Client: My target is a DUF4369 domain-containing protein from Chryseobacterium: MKKLQIFLLSLCFSAAIAQKQYSIELLFLTDTHEIAPHVEVTFMKENKTGAMIVKKVKANDKGLVKLNLSDTYFGTKDSLIIQSYYYTKDTYYFDYHEALSKNQFPFKKTVILEHIVPPTLEQINSSHVPPPPMLPQSSNKKSKK

My starting design is this 63-residue minibinder: MRPIGQSSNPDREVLFERDGKIYLVRYERKDGRLEIWVKNYPDNEENLPLIERLFRSFRFFRR

Modelled complex:
């Protein structure tokens, strides 16, 4: 048992040393170019049944996320999904969403978070599902006359 | 009008609530400007199954 334990421990050390690291750096700003501190960032890996969360972090006081990721963060087709979640007292922001492959690392991005502008009453009252285009889609033209 | 959730699909979609009514709002970028398209889902029985599926596919804002 002692010789087997030493051998297995050596294999674990070798695997950990050889493990690739995937560097990512994200800087979060708002669309008024102010720092977006404490943005919640979720890392997910995709499989056939959907995405599963593998890590959650928060940006620091400067809106920065800086991490080294291992192979275990990547799902099928070596993909990683990143989503953000940010709001203030009165303002909600669109998620940053990006799907990355291992070959895009090291990855560095300044993310501009756009605030969600509610529709006006005029936009609500005038909005509707647009009718299908009339041309050149004659194959889809089914008049009910 | 209060945002209650958003989708992470390729199109930016946000669910809004006002006076008990649910609005699906899609935002499209055109010529460097974010355009707004609103699809109204009135709170009648015909729309309830669709609204329930939308709730399952959206991430809701925490408060």
């Amino acid at each position: 048992m002692k010789k087997l334990q030493i051998f297995l421990l050596s294999l674990c050390f070798s695997a950990a040393i050889a493990q690739k690291q995937y560097s990512i750096e994200l800087l979060f700003l708002t669309d008024t170019h102010e720092i977006a501190p404490h943005v919640e960032v979720t890392f997910m890996k995709e499989n056939k049944t959907g995405a599963m969360i593998v890590k959650k972090v928060k940006a620091n006081d400067k809106g920065l996320v800086k991490l080294n990721l291992s192979d275990t963060y990547f799902g099928t087709k070596d993909s990683l999904i990143i989503q953000s979640y940010y709001y203030t007292k009165d303002t909600y922001y669109f998620d940053y969403h990006e799907a990355l492959s291992k070959n895009q690392f090291p990855f560095k991005k300044t993310v501009i978070l756009e605030h969600i502008v509610p529709p006006t009453l005029e936009q609500i009252n005038s909005s509707h599902v647009p009718p299908p285009p009339m041309l050149p889609q004659s194959s889809n033209k089914k008049s009910k006359k | 009008m209060r945002p209650i959730g958003q989708s992470s699909n390729p199109d930016r979609e946000v669910l809004f609530e006002r006076d008990g009514k649910i609005y699906l709002v899609r935002y499209e970028r055109k010529d460097g400007r974010l355009e707004i398209w609103v699809k109204n889902y009135p709170d009648n029985e015909e729309n309830l199954p669709l609204i329930e599926r939308l709730f399952r596919s959206f991430r809701f804002f925490r408060r």

How does it sit?

Consultant: Every structure and binding effect here is a computer prediction, not a measurement. The binder's strands lay V14, F16, Y23, V25, Y27 and V38 against a largely nonpolar target surface including I116, P118, P119 and I124. Binder R12 and R29 form salt bridges with target E114, while its tail residues R59 and R62 pair with target D95 and E40.

Client: Would F16R with R18M, in the second strand, be worth keeping?

Consultant: No, predicted binding declines sharply. F16 covers target I116, P118 and P119, and R18 rests on target L121, but the new design cannot be placed reliably. Putting charge on that nonpolar patch may be responsible, though the replacements come together.

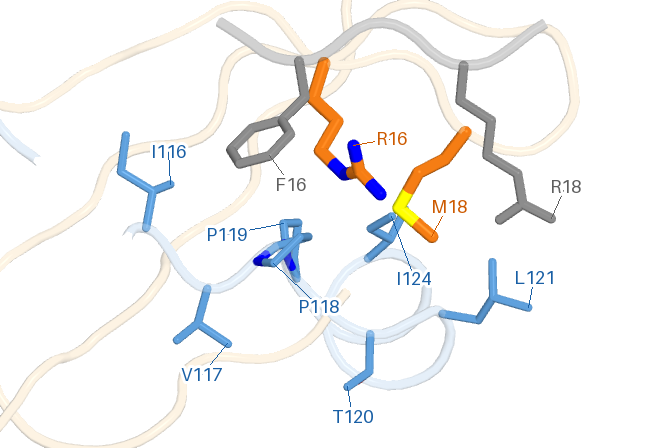
F16R and R18M overlaid on the earlier pose, old side chains gray and new orange, with target residues including I116, P119 and L121 in blue. In every panel, a dashed line is a polar contact in that particular model; the description keeps to bonds found in a majority of the models.

Client: Does P3Y with R18L give better affinity than the start?

Consultant: Yes, predicted affinity is better, making this the incumbent, our best so far. In the first strand, Y3 keeps proline's contact with target Y92, adds I116 and P118, and hydrogen-bonds to T91. L18 only grazes target L121 and I124, so the tyrosine seems the likelier contributor, though it isn't isolated.

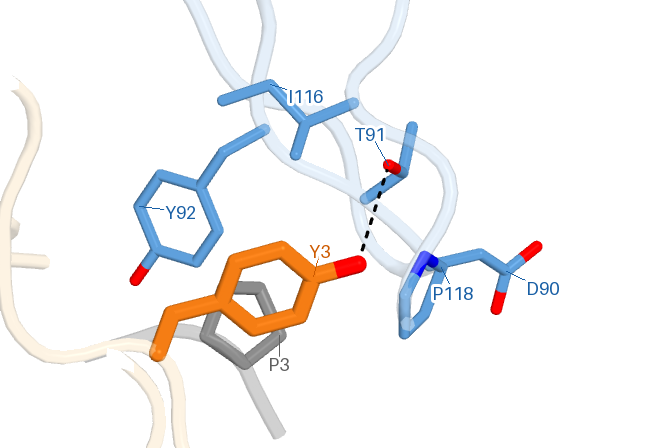
P3Y beside target T91, Y92, I116 and P118.

Client: Does V38T with R59Q reduce affinity?

Consultant: Yes, modelled affinity drops steeply. In the fourth strand, T38 keeps target I124 but trades Q123 for a backbone hydrogen bond to S127. Q59 loses arginine's links to target D95 and Q83, and the binder shifts.

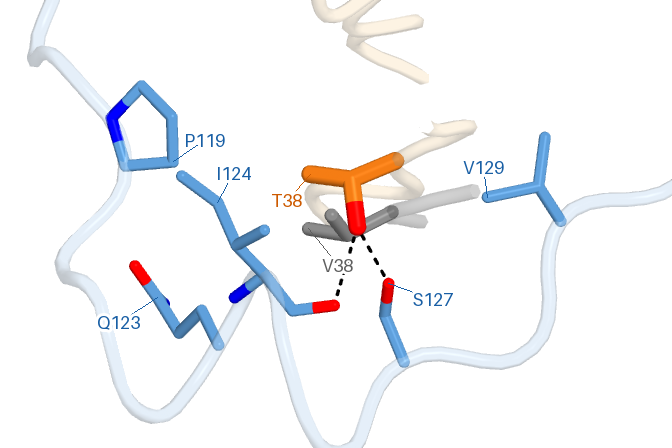
V38T near target Q123, I124 and S127.

Client: Does R59F alone impair binding?

Consultant: Yes, predicted binding is badly impaired. Phenylalanine finds no lasting partner and the binder moves. Arginine's salt bridge to target D95 and hydrogen bond to Q83 probably help position the tail.

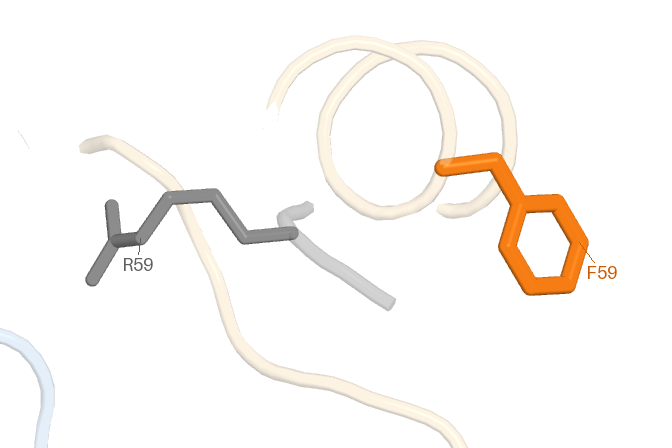
R59F, with the old binder overlaid on the new pose.

Client: Would R12N with I36E be worth adopting?

Consultant: No, computed binding declines greatly. N12 gives up arginine's packing on target F94 and salt bridge with E114. In the fourth strand, E36 hydrogen-bonds to target Q123, which isoleucine only brushes, but the binder is displaced. Either replacement could be responsible.

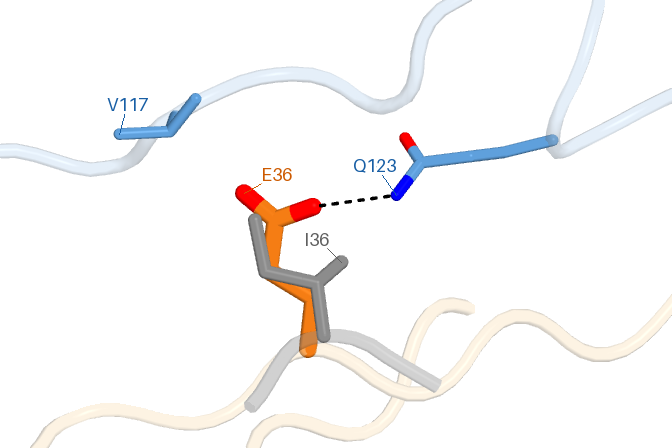
I36E near target V117 and Q123.

Client: Does L34Q, in the fourth strand, beat the incumbent's affinity?

Consultant: No, predicted affinity is much poorer. L34 has no stable target contact, while Q34 skims target F94, E114 and V117. The pose changes and binder R59 loses target Q83. Leucine may support the binder's own structure; its target contacts don't explain the loss.

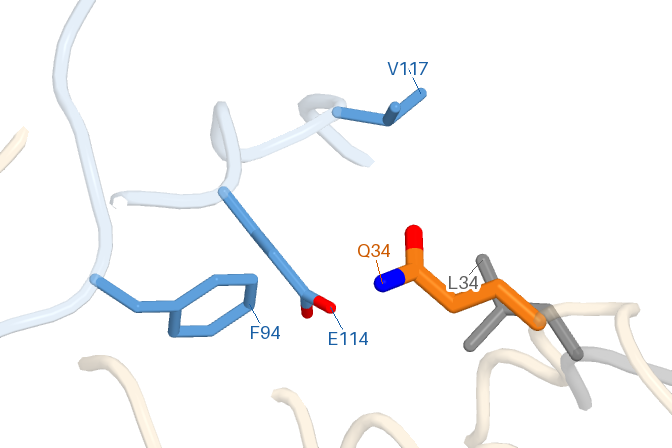
L34Q with target F94, E114 and V117.

Client: Does R62V reduce affinity?

Consultant: Yes, expected affinity falls heavily, with no dependable pose. R62 pairs with target E40, lies against Y85 and makes backbone hydrogen bonds to Y85 and Y92. Despite target K56's like charge nearby, arginine's reach and charge appear valuable.

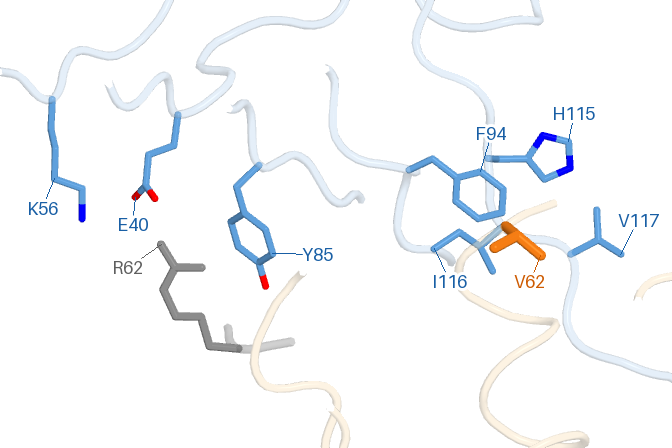
R62V overlaid on the earlier pose, with target E40, K56 and Y85.

Client: Does Y3F with L18V impair binding?

Consultant: Yes, modelled binding is impaired. Lacking the hydroxyl, F3 loses the hydrogen bond to target T91, and also leaves P118. The shorter V18 grazes only target I124. The hydroxyl plausibly matters, but both replacements may contribute.

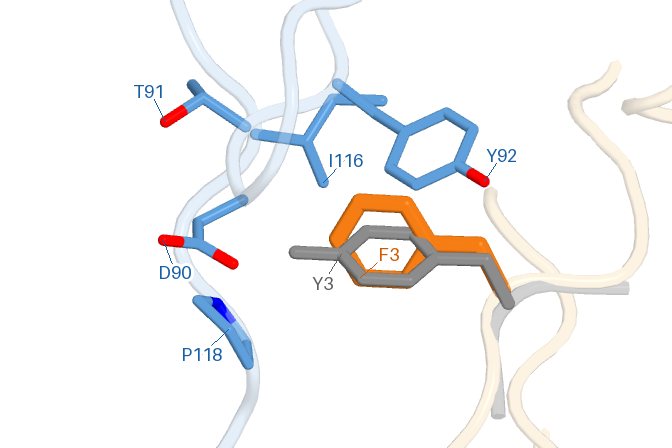
Y3F beside target T91, Y92 and P118.

Client: Would F61M with R62V be worth keeping?

Consultant: No, predicted binding declines severely. In the incumbent's tail, F61 sits against target Y92 and I116; this design has no trustworthy placement. R62V does that alone, so we learn little about methionine.

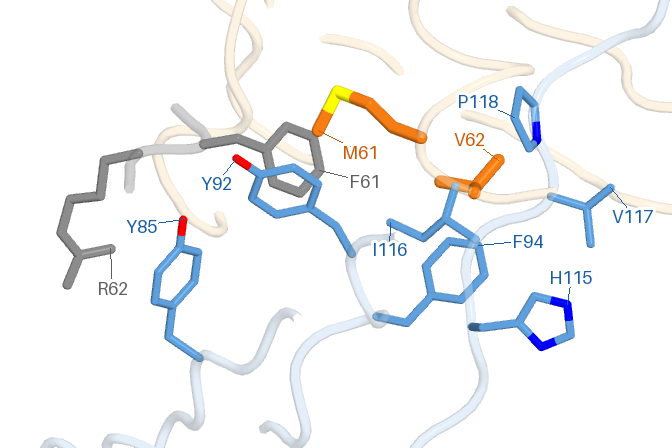
F61M and R62V overlaid on the earlier pose, near target Y85, Y92 and I116.

Client: Does W37Y give better affinity?

Consultant: No, computed affinity is about equal, so W37 stays. This fourth-strand tryptophan touches target P130, while tyrosine makes no persistent contact, suggesting that this packing contributes little.

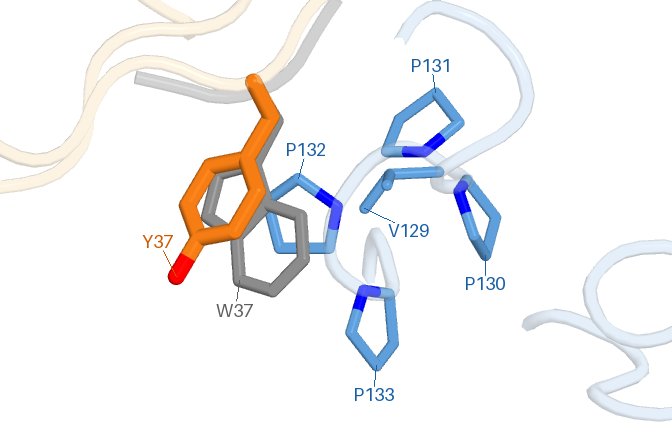
W37Y alongside target V129 through P133.

Client: Does R62T reduce affinity?

Consultant: Yes, predicted affinity decreases greatly, and the pose is uncertain. Threonine is polar but, like valine, short and uncharged, so it presumably cannot replace the bridge to target E40.

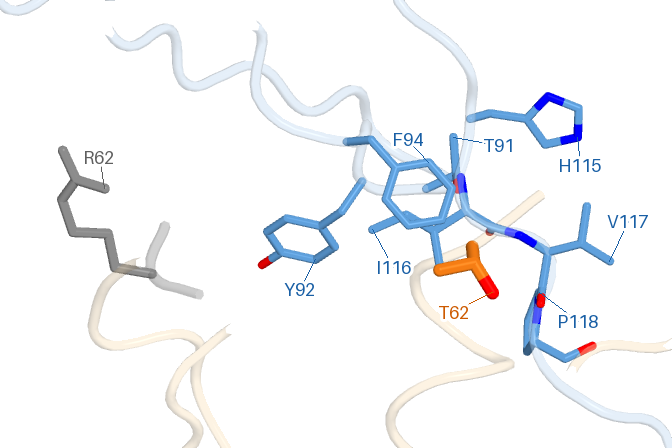
R62T overlaid on the earlier pose, near target Y92, F94 and I116.

Client: Does R12Y with R63Q impair binding?

Consultant: Yes, binding is predicted to weaken. Y12 retains target F94 but forfeits the E114 salt bridge. At the binder's end, R63 packs against target Y87 and Y92 and hydrogen-bonds to Y92 and the T88 and K89 backbone; glutamine merely brushes the two rings.

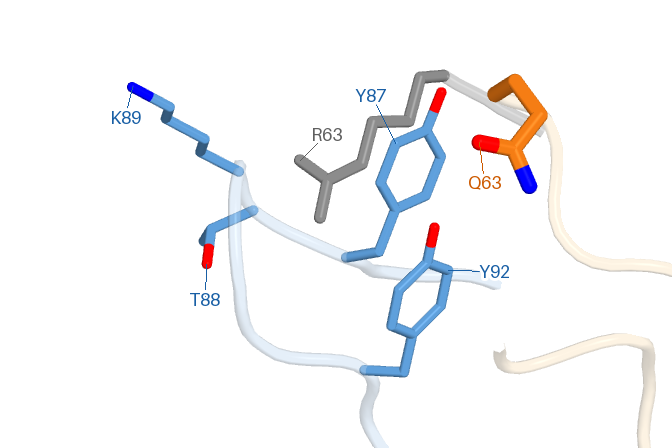
R63Q with target Y87, T88, K89 and Y92.

Client: Would Q6Y, in the first strand, be worth adopting?

Consultant: No, modelled binding declines. Q6 hydrogen-bonds to target D95 and the backbone of Y93 and D95. Tyrosine only leans on target D95, and the binder shifts, suggesting that this site suits an amide able to donate and accept hydrogen bonds.

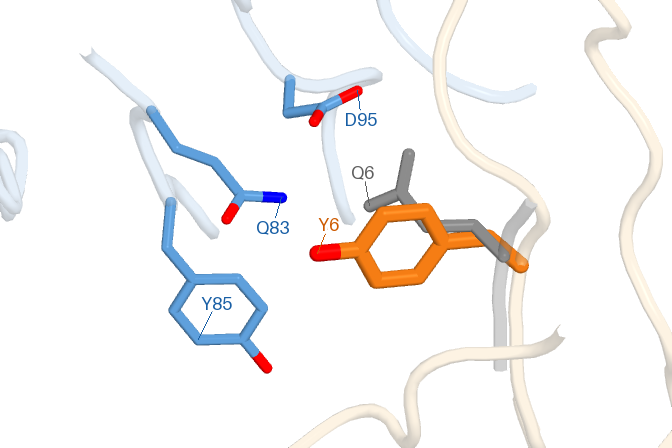
Q6Y near target Q83, Y85 and D95, with the old binder overlaid on the new pose.

Client: Does N9F give better affinity than the incumbent?

Consultant: Yes, predicted affinity is better, and F9 is carried forward. This loop asparagine has no regular partner, whereas phenylalanine packs against target H97. The ring contact apparently outweighs losses elsewhere, including binder R59's hydrogen bond to target Q83.

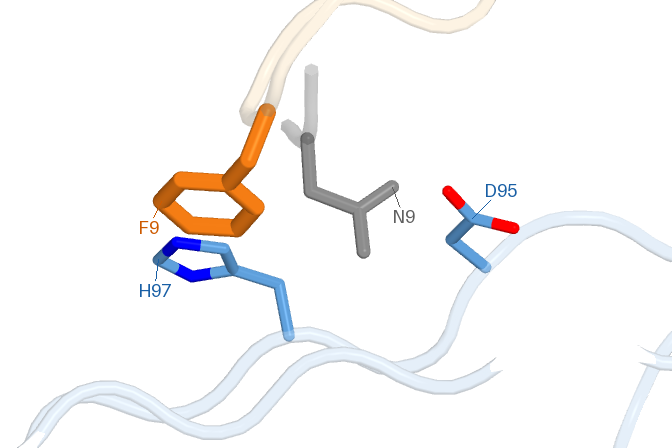
N9F beside target D95 and H97.

Client: Does L18Y with I36R reduce affinity?

Consultant: Yes, computed affinity drops sharply. Y18 settles on target L121, which leucine hardly reaches, but R36 loses isoleucine's packing on target Q123 and the binder moves. Charge may be unwelcome at binder position 36, though neither charged replacement appears alone.

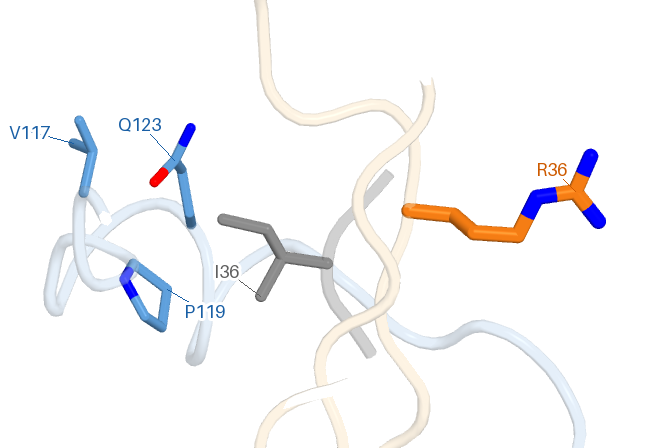
I36R near target V117, P119 and Q123.

Client: Does P10G impair binding?

Consultant: Yes, predicted binding suffers. P10 has no consistent target contact; G10 grazes target H97, while binder F9 loses it. Rigid proline probably shapes the loop to present that ring.

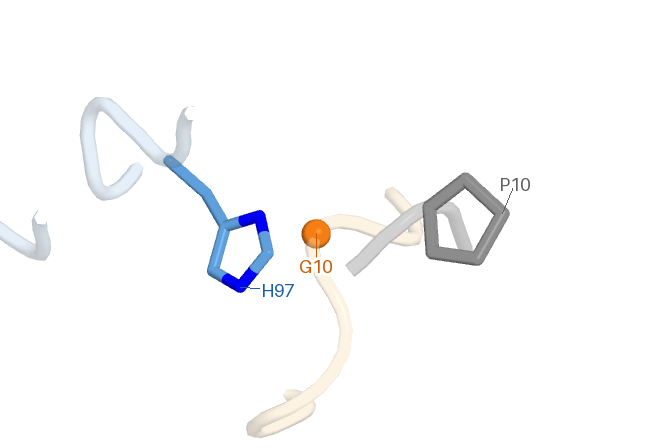
P10G with target H97.

Client: Would N40V, in the fourth strand, be worth keeping?

Consultant: No, expected binding declines. N40 scarcely meets target K145, and valine has no steady partner, which explains little. The cost may be indirect, as binder Y3 and R63 lose hydrogen bonds to target T91 and T88, respectively.

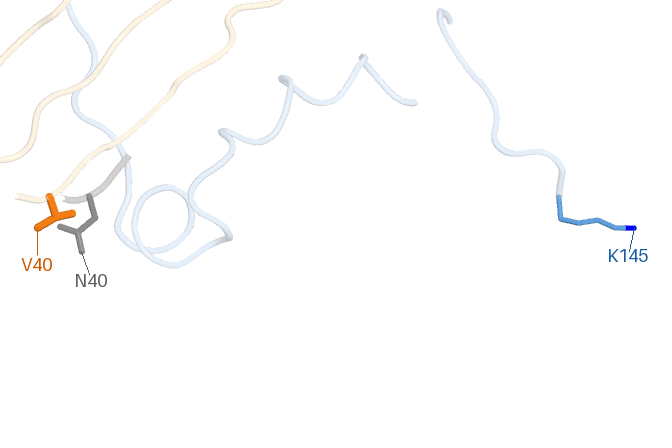
N40V with target K145.

Client: Does L18Y with Y23L give better affinity?

Consultant: Yes, modelled affinity improves, and both are kept. Y18 turns leucine's glancing contact into packing on target L121 and I124, while L23, in the third strand, keeps tyrosine's contact with target I124. Binder R26, W37 and K39 gain contacts along target P131 to P133. The smaller L23 may make room for Y18, but neither replacement is isolated.

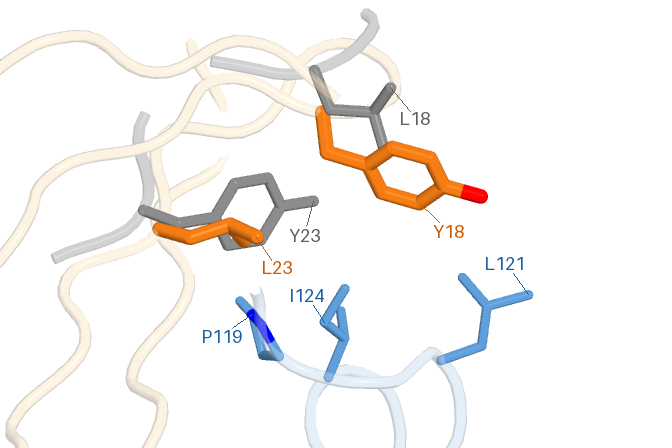
L18Y and Y23L against target P119, L121 and I124.

Client: Which design is best overall?

Consultant: That one, which carries P3Y, N9F, R18Y and Y23L and is predicted to bind far better than the start, with a confidently modelled interface: MRYIGQSSFPDREVLFEYDGKILLVRYERKDGRLEIWVKNYPDNEENLPLIERLFRSFRFFRR

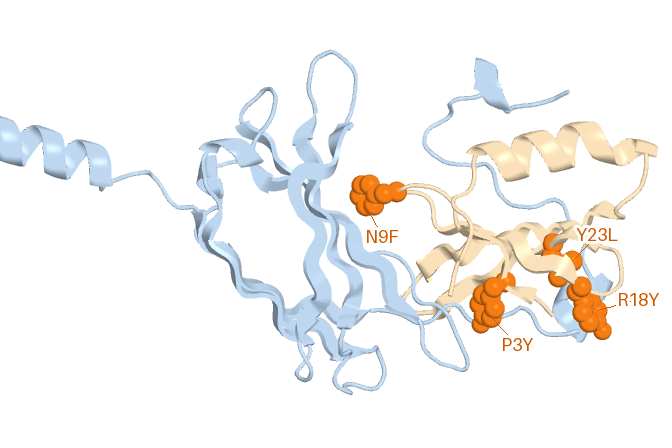
The final complex, target pale blue and binder pale orange, with side chains that differ from the start as orange spheres.

Client: So what does this target want from a binder?

Consultant: The predictions favor a nonpolar centre, with binder V14, F16, V25, Y27 and V38 covering target F94 and the stretch from I116 to I124. Around it they favor selected rings: Y3 at target T91 and Y92, F9 at target H97, and Y18, together with L23, at target L121 and I124.

They also favor arginines facing the acids: binder R12 and R29 at target E114, R59 at target D95, and R62 at target E40, with the clearest evidence for the last two. Keep the binder's hydrogen-bonding Q6 and R63, plus P10, L34 and N40, which seem to help indirectly. Avoid uncharged replacements for the tail arginines, tyrosine at position 6 and glycine at 10. More tentatively, since those replacements come paired with others, avoid charge at binder positions 16 and 36.